Editing a nanobody against Anolis vipericidin

The starting design was a 114-residue nanobody that lay against the strands and neighbouring loops of its target, vipericidin from Anolis, using its framework as well as its three CDR loops. All structures and binding outcomes described here were computed, and none came from an assay.

Target sequence (possibly one domain of the protein): MERCWVSLLLLGSVSANVFLRDTPPLSYNKAQVAVVKQFNIEATPPNLYRLVSADPVPKWNPTSSDFQSFPLKIKETVCHGDPEKIKVDKCAFKANGITQTCTAGYQYKGGNPPKAQTFILCKKVK

Starting nanobody: QVQLVETGGGLVQPGGSLRLSCTASGFTFSSSYMTWYRQAPGKQRELVAVISDDGEQTNYTDSVRGRFTISRDNTKNMVYLQMNSLKPEDTAVYYCNVLDSNSWGQGTQVTVSS

Predicted starting complex, target first:
Amino acid sequence: MERCWVSLLLLGSVSANVFLRDTPPLSYNKAQVAVVKQFNIEATPPNLYRLVSADPVPKWNPTSSDFQSFPLKIKETVCHGDPEKIKVDKCAFKANGITQTCTAGYQYKGGNPPKAQTFILCKKVK
Amino acid sequence: QVQLVETGGGLVQPGGSLRLSCTASGFTFSSSYMTWYRQAPGKQRELVAVISDDGEQTNYTDSVRGRFTISRDNTKNMVYLQMNSLKPEDTAVYYCNVLDSNSWGQGTQVTVSS
Repeated sequence: MERCWVSLLLLGSVSANVFLRDTPPLSYNKAQVAVVKQFNIEATPPNLYRLVSADPVPKWNPTSSDFQSFPLKIKETVCHGDPEKIKVDKCAFKANGITQTCTAGYQYKGGNPPKAQTFILCKKVK
Repeated sequence: QVQLVETGGGLVQPGGSLRLSCTASGFTFSSSYMTWYRQAPGKQRELVAVISDDGEQTNYTDSVRGRFTISRDNTKNMVYLQMNSLKPEDTAVYYCNVLDSNSWGQGTQVTVSS
């Protein structure tokens, strides 16, 4: 009985890494922070990743009904541990750390309280 | 101009499966991220799945993860959504799109009912 319970939890462990996270509507800067944190939660890397760069998006609208996406780069830091507890913007980049190029997305969902959702997909740079 | 044609919807019993297809044109398909959305009656259109341009990276909304699979064929300019273990809550009109497009096809109706 205990093994069946553990097996079901292991098969469902992907649910802890949600694709679209509910969040209040976000400014562009806050959306960048949120999607990098989402990457660290979903990918569970041994070294946490930090934003290297993201292009400006001058027409960003936190409550637009249009889907909004943006490219960004992230890189491994020297920090380890729980991405829910660690603010990676204070972590030094790892020497020769892995860099990834990503596409992030943002969708205003509306509601009361108002919500938005994000995703991030990344590829390693060699 | 972006054009999208969704097919493969239908009526199916709970626990059943459907495979949706999307033919896309009017943009460089092989360098574009593709998405599936759905819209239930009286609700906002919501993102269901996304796939990278080369098809190697995917992500899903939590309610469909493990049940739905997005895929693509860049030689045919097609994107697919395999839907397994369908639930009444999956009843919606399903739309494909290129990421950030404001152009929509007619969609394809999926109805999950006993």

Residues are numbered sequentially along each chain, without an antibody numbering scheme. The binder's Tyr33, Leu47, Val50, Gln57 and Leu99 covered a largely hydrophobic target surface formed by Leu20, Phe67, Thr103, Phe119 and Leu121. Around it, the binder's Asp53 and Asp54 formed salt bridges with target Lys123, and its Glu46 paired with target Lys109. Framework Gln44 and Arg45 hydrogen-bonded to target Tyr108 and Gln107, respectively. Each candidate carried edits to the binder and was compared with the parent sequence, the best design up to that point.

The first candidate changed tyrosine 33 to glutamate in CDR1 and valine 50 to histidine in CDR2. Both old residues touched target Leu121, with the tyrosine also reaching Thr103 and the valine Phe119. The result was a large predicted loss, and the binder could not be placed reliably. Putting charged and polar groups together against a greasy surface was probably costly.

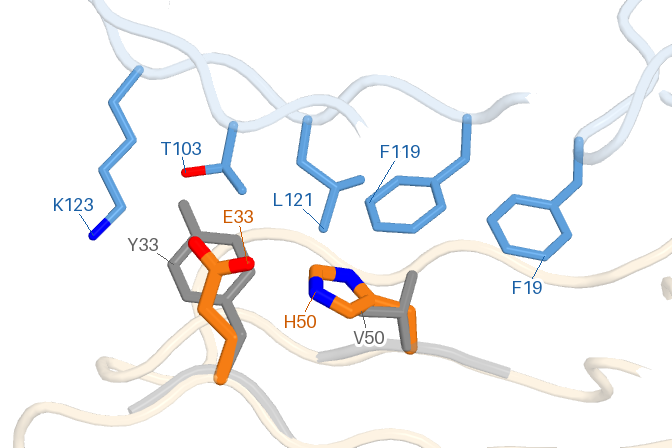
Tyrosine 33 to glutamate and valine 50 to histidine near target Thr103, Phe119 and Leu121, with old side chains gray, new ones orange and target residues blue. These views use one predicted model apiece and draw its polar contacts as dashes; the text goes by what most predictions agree on, which may be fewer bonds.

Next came aspartate 54 to glutamate in CDR2 and leucine 99 to phenylalanine in CDR3. The aspartate had paired with target Lys123, and the leucine rested on Phe67, Ser69 and Phe119. Predicted binding weakened sharply, with no dependable pose. Both edits kept their chemical character while adding size, and no contacts were available to explain the loss.

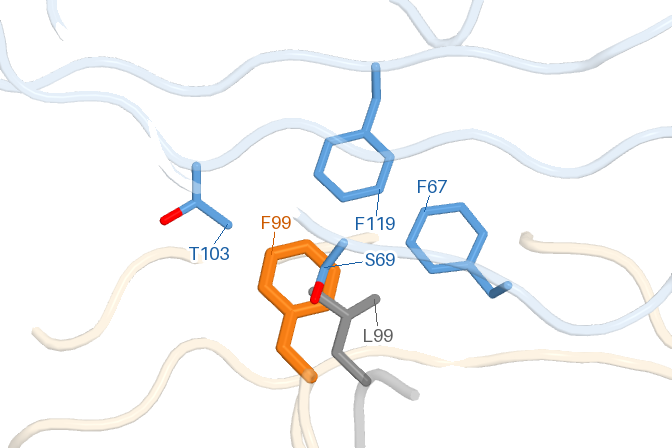
Leucine 99 to phenylalanine beside target Phe67, Ser69, Thr103 and Phe119.

Aspartate 54 to tryptophan was then paired with threonine 58 to phenylalanine, replacing a partner of target Lys123 and a CDR2 residue that only grazed Leu121. This gave a large predicted loss. In a shifted pose, Trp54 found no lasting contact and Phe58 met target Ala16. The binder's Asp62 also came near target Asp22, where like charges may have repelled.

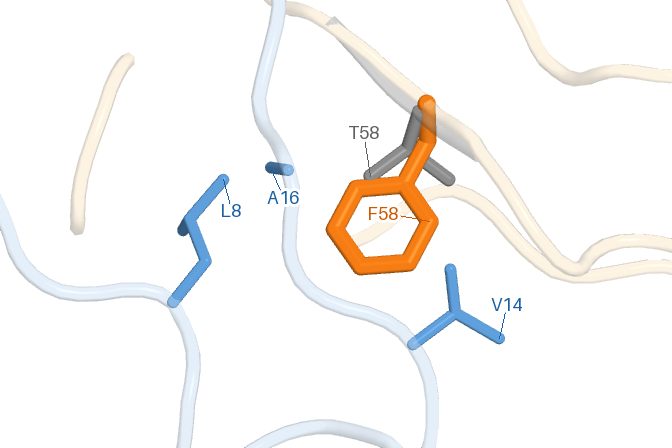
Threonine 58 to phenylalanine with target Leu8, Val14 and Ala16.

The same two positions, by target Lys123 and Leu121, were edited as aspartate 54 to glycine and threonine 58 to isoleucine. The pair was predicted to weaken binding greatly and yielded no trustworthy pose. Glycine can loosen a loop, but that explanation remained a guess.

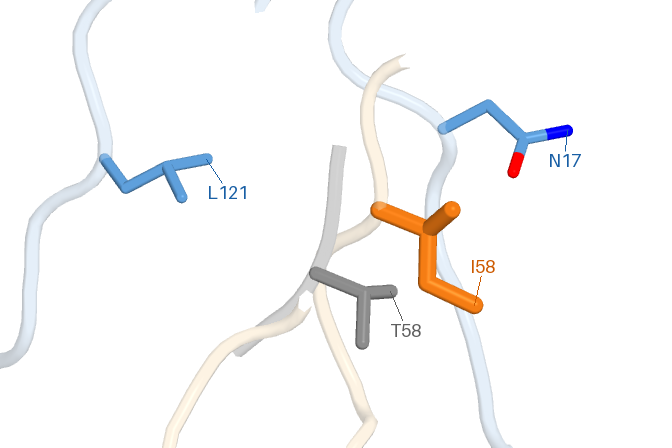
Threonine 58 to isoleucine near target Asn17 and Leu121.

Another candidate combined tyrosine 33 to proline with aspartate 53 to serine in CDR2. The tyrosine had covered target Thr103 and Leu121, while the aspartate paired with Lys123. A large predicted loss followed, with the binder's position uncertain. Proline may have distorted CDR1, and serine could not supply the missing charge.

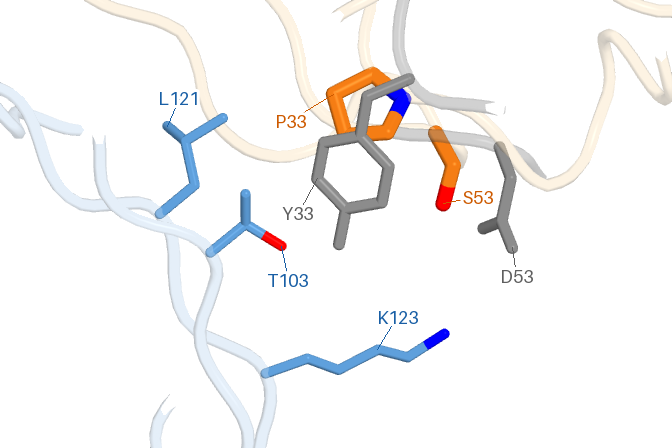
Tyrosine 33 to proline and aspartate 53 to serine near target Thr103, Leu121 and Lys123.

Threonine 58 to serine came with asparagine 59 to tyrosine, also in CDR2. The threonine brushed target Leu121, and the asparagine touched Phe19 and hydrogen-bonded to Glu42. This was a predicted gain, and the candidate became the parent sequence. Ser58 stayed peripheral, while Tyr59 lay against target Phe119 and bonded to the backbone of Thr118. The pose shifted, bringing binder Tyr37 onto target Phe67 but breaking the Gln44 and Arg45 hydrogen bonds. Tyrosine's ring and hydroxyl plausibly suited this mixed surface, although neither edit was tested alone.

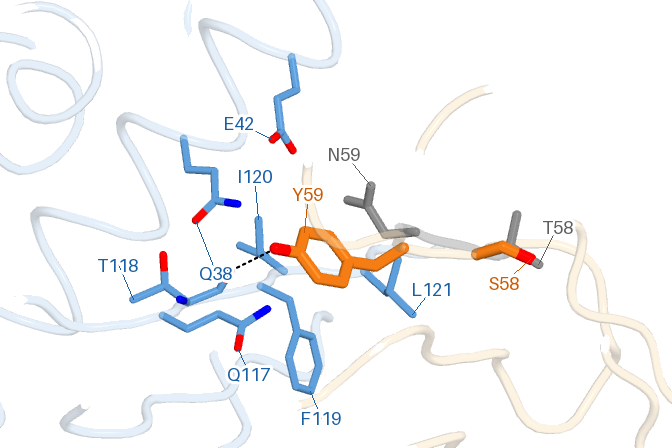
Asparagine 59 to tyrosine and threonine 58 to serine with target Glu42, Thr118, Phe119 and Leu121.

On this parent, valine 50 to proline was joined by leucine 99 to phenylalanine. The valine touched target Phe119 and Leu121, and the leucine Ser69 and Phe119. Predicted binding fell steeply. Phe99 additionally reached Phe67 and Thr103, but Pro50 kept only Phe119. As the pose moved, binder Tyr59 and Asp100 lost their bonds to the target backbone, which may have outweighed the restored framework bonds.

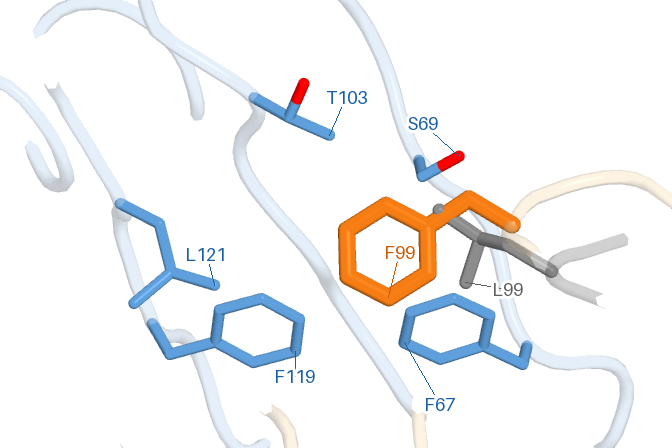
Leucine 99 to phenylalanine among target Phe67, Ser69, Thr103, Phe119 and Leu121.

Valine 50 to proline was also tried with tyrosine 59 to histidine. Both old residues touched target Phe119; the valine also met Leu121, and the tyrosine bonded to Thr118. The predicted loss was large. Pro50 again missed Leu121, yet in the altered pose His59 touched Val18, Phe19, Phe119 and Leu121 and hydrogen-bonded to Glu42 and the Ile120 backbone. These richer contacts did not account for the outcome.

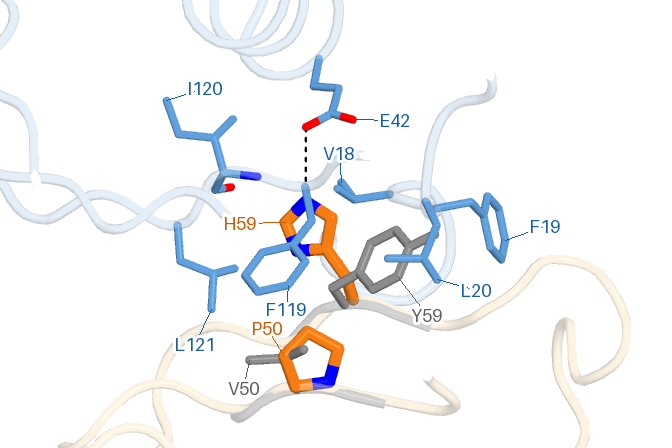
Tyrosine 59 to histidine and valine 50 to proline near target Val18, Phe19, Glu42, Phe119 and Leu121.

Aspartate 53 to glutamine and aspartate 100 to serine removed the acids facing target Lys123 and, from CDR3, Ser69. Together they were predicted to weaken binding markedly. Ser100 preserved the hydrogen bonds to Ser69, whereas Gln53 made no stable contact and binder Gln57 slipped off target Leu121. The missing salt bridge was the likelier cause.

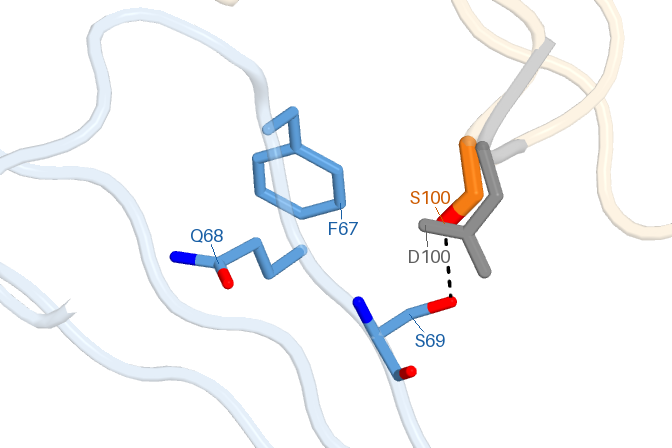
Aspartate 100 to serine beside target Phe67, Gln68 and Ser69.

The following candidate changed tyrosine 33 to asparagine and serine 58 to lysine. The tyrosine had leaned on target Thr103 and Leu121, which the serine only skimmed. The edits were predicted to strengthen binding, and both entered the parent sequence. Asn33 retained Leu121, and Lys58 lightly touched Val18. The binder settled differently, regaining the Gln44 and Arg45 hydrogen bonds while giving up the Asp54 salt bridge and Val50's contact with target Leu121. The benefit may have come from this repositioning, since the new side chains themselves touched little.

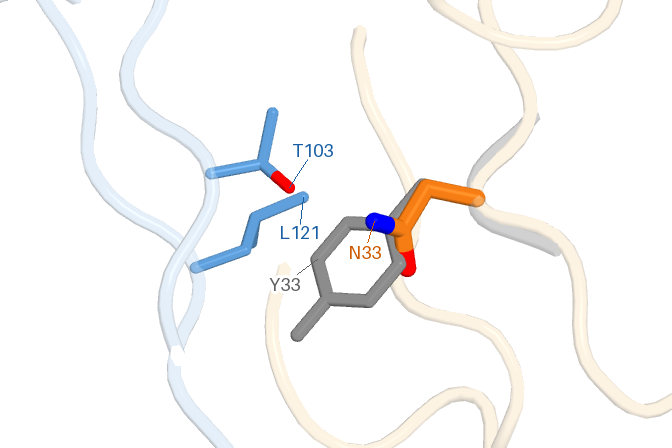
Tyrosine 33 to asparagine near target Thr103 and Leu121.

Asparagine 33 to leucine was next combined with leucine 99 to phenylalanine. The asparagine touched target Leu121, and Leu99 now sat on Phe67, Thr103 and Phe119. The outcome was a large predicted loss. Leu33 traded Leu121 for Thr103, Phe99 traded Phe67 for Ser69, and binder Tyr59 left target Glu42. The added hydrophobic bulk apparently drew both positions away from useful partners.

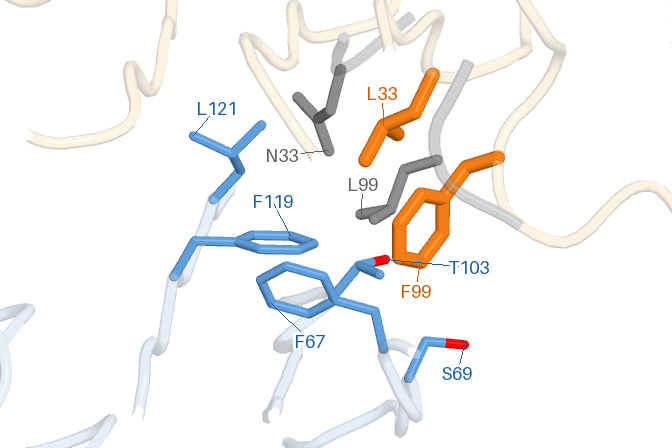
Leucine 99 to phenylalanine and asparagine 33 to leucine with target Phe67, Ser69, Thr103, Phe119 and Leu121.

Lysine 58 to asparagine accompanied leucine 99 to threonine. The lysine had only brushed target Val18, while the leucine lay on Phe67, Thr103 and Phe119. Binding was predicted to be far weaker. Asn58 just reached Leu121 and Thr99 just reached Ser69, and the displaced binder's Leu47 lost target Leu20 and Gln107. Threonine was probably too small and polar for the aromatic patch, and the return of the Asp54 salt bridge did not compensate.

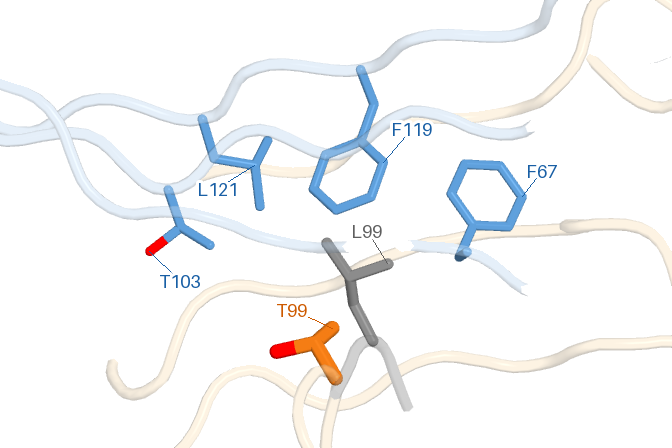
Leucine 99 to threonine near target Phe67, Thr103, Phe119 and Leu121.

Asparagine 33 to phenylalanine and aspartate 53 to proline replaced the residues contacting target Leu121 and Lys123, respectively. A large predicted loss resulted, without a credible pose. Proline removed a charge and may also have strained CDR2, though the phenylalanine's share could not be separated.

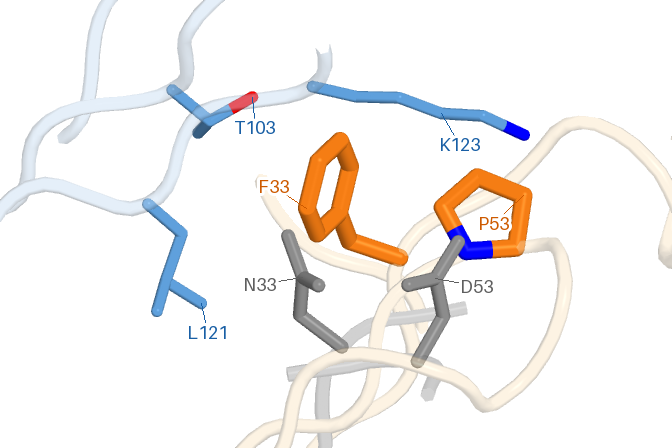
Asparagine 33 to phenylalanine and aspartate 53 to proline near target Thr103, Leu121 and Lys123.

Aspartate 53 to serine was then tested with leucine 99 to glutamate, altering the partner of target Lys123 and the residue covering Phe67, Thr103 and Phe119. Predicted binding dropped heavily, and no reliable placement emerged. Losing a salt bridge while pressing a charge against aromatic rings was a plausible double penalty.

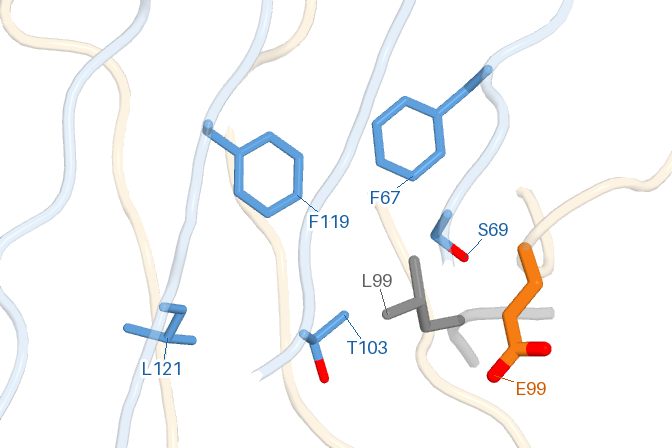
Leucine 99 to glutamate beside target Phe67, Thr103, Phe119 and Leu121.

Valine 50 to tyrosine and aspartate 53 to tyrosine put rings where the parent met target Phe119 and Lys123. This candidate showed a large predicted loss and an unresolved pose. Tyr50 may have crowded the interface, and Tyr53 could not form a salt bridge.

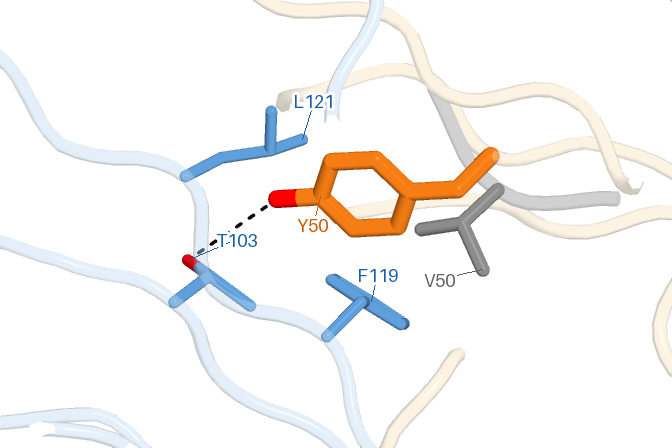
Valine 50 to tyrosine near target Thr103, Phe119 and Leu121.

Valine 50 to proline and leucine 99 to phenylalanine were revisited, now on the parent carrying Asn33 and Lys58. Here the valine touched only target Phe119, and the leucine Phe67, Thr103 and Phe119. The pair brought a predicted gain and was carried forward. Pro50 added target Leu20 and Phe99 added Leu121, with neither giving up a partner. Binder Leu47 also gained contact with target Phe67 and Gln107, and Tyr59 with Phe19. The same edits had lost ground earlier, so the intervening changes at 33 and 58 had probably positioned the binder to accommodate them.

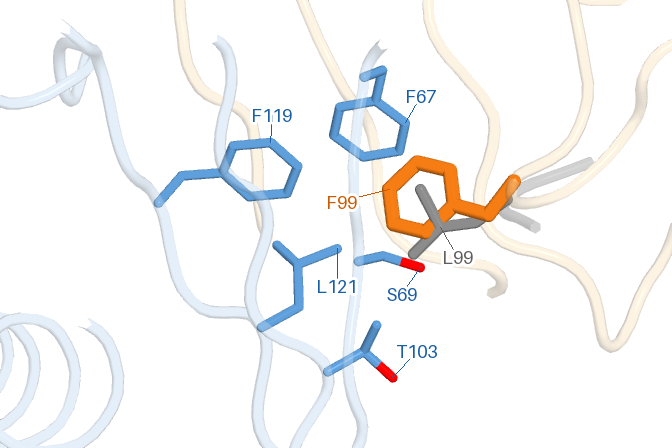
Leucine 99 to phenylalanine against target Phe67, Thr103, Phe119 and Leu121.

Asparagine 33 to valine was paired with tyrosine 59 to methionine. The asparagine touched target Leu121. The tyrosine by now spanned Val18 to Leu20 and Phe119 to Leu121, hydrogen-bonding to Glu42 and the Ile120 backbone. The pair was predicted to weaken binding substantially. Val33 spread onto Thr103 and Phe119, while binder Phe99 lost Thr103 and Leu121, perhaps through competition for that surface. Met59 kept some packing but lost Phe19, Leu20 and both hydrogen bonds, which likely contributed.

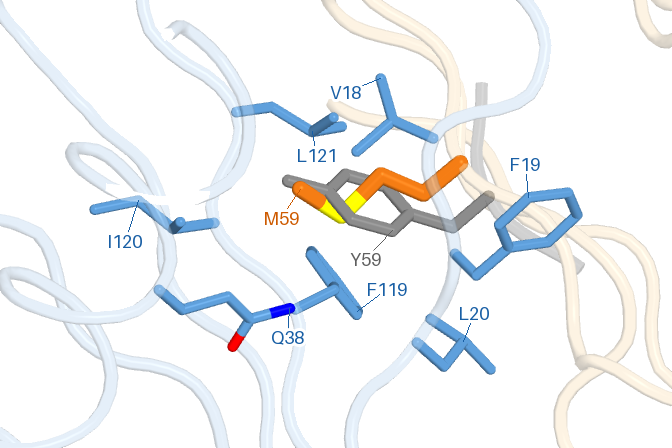
Tyrosine 59 to methionine among target Val18, Phe19, Leu20, Phe119, Ile120 and Leu121.

The best design overall carried tyrosine 33 to asparagine, valine 50 to proline, threonine 58 to lysine, asparagine 59 to tyrosine and leucine 99 to phenylalanine. It showed a large predicted gain over the start, with a confidently modelled interface.

Final nanobody: QVQLVETGGGLVQPGGSLRLSCTASGFTFSSSNMTWYRQAPGKQRELVAPISDDGEQKYYTDSVRGRFTISRDNTKNMVYLQMNSLKPEDTAVYYCNVFDSNSWGQGTQVTVSS

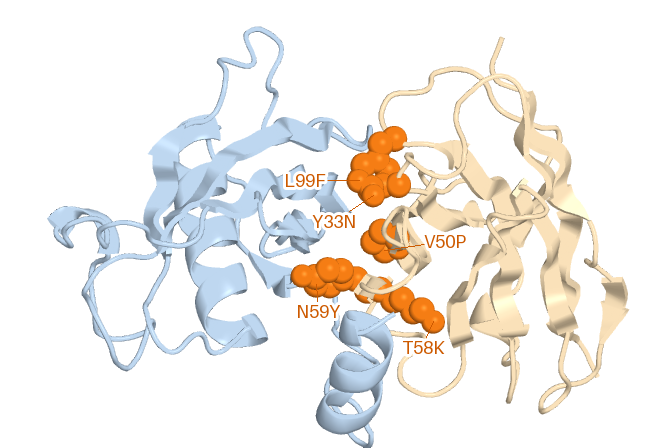
The final complex, with the target pale blue, the binder pale orange and side chains that differ from the start as orange spheres.

The predictions favored hydrophobic cover for the target's Leu20, Phe67, Phe119 and Leu121, supplied by binder Leu47, a compact residue at 50 and leucine or phenylalanine at 99. Proline at 50 with phenylalanine at 99 helped only once Asn33 and Lys58 were present. At 59 they favored tyrosine, which could both pack and hydrogen-bond, and at 53 an aspartate facing target Lys123, whereas the Asp54 salt bridge was dispensable. The best design also kept binder Glu46 against target Lys109, Asp100 against Ser69, and backbone bonds from Arg45 and Leu47 to Gln107 and from Tyr60 to Val18 and Leu20.

Because edits came in pairs, the cautions are inferences. The predictions argued against removing the charge at 53, placing polar or charged residues at 99, enlarging 50, or swapping Asn33 for a hydrophobic residue. They favored side chains that fitted the current pose and preserved their neighbours' contacts.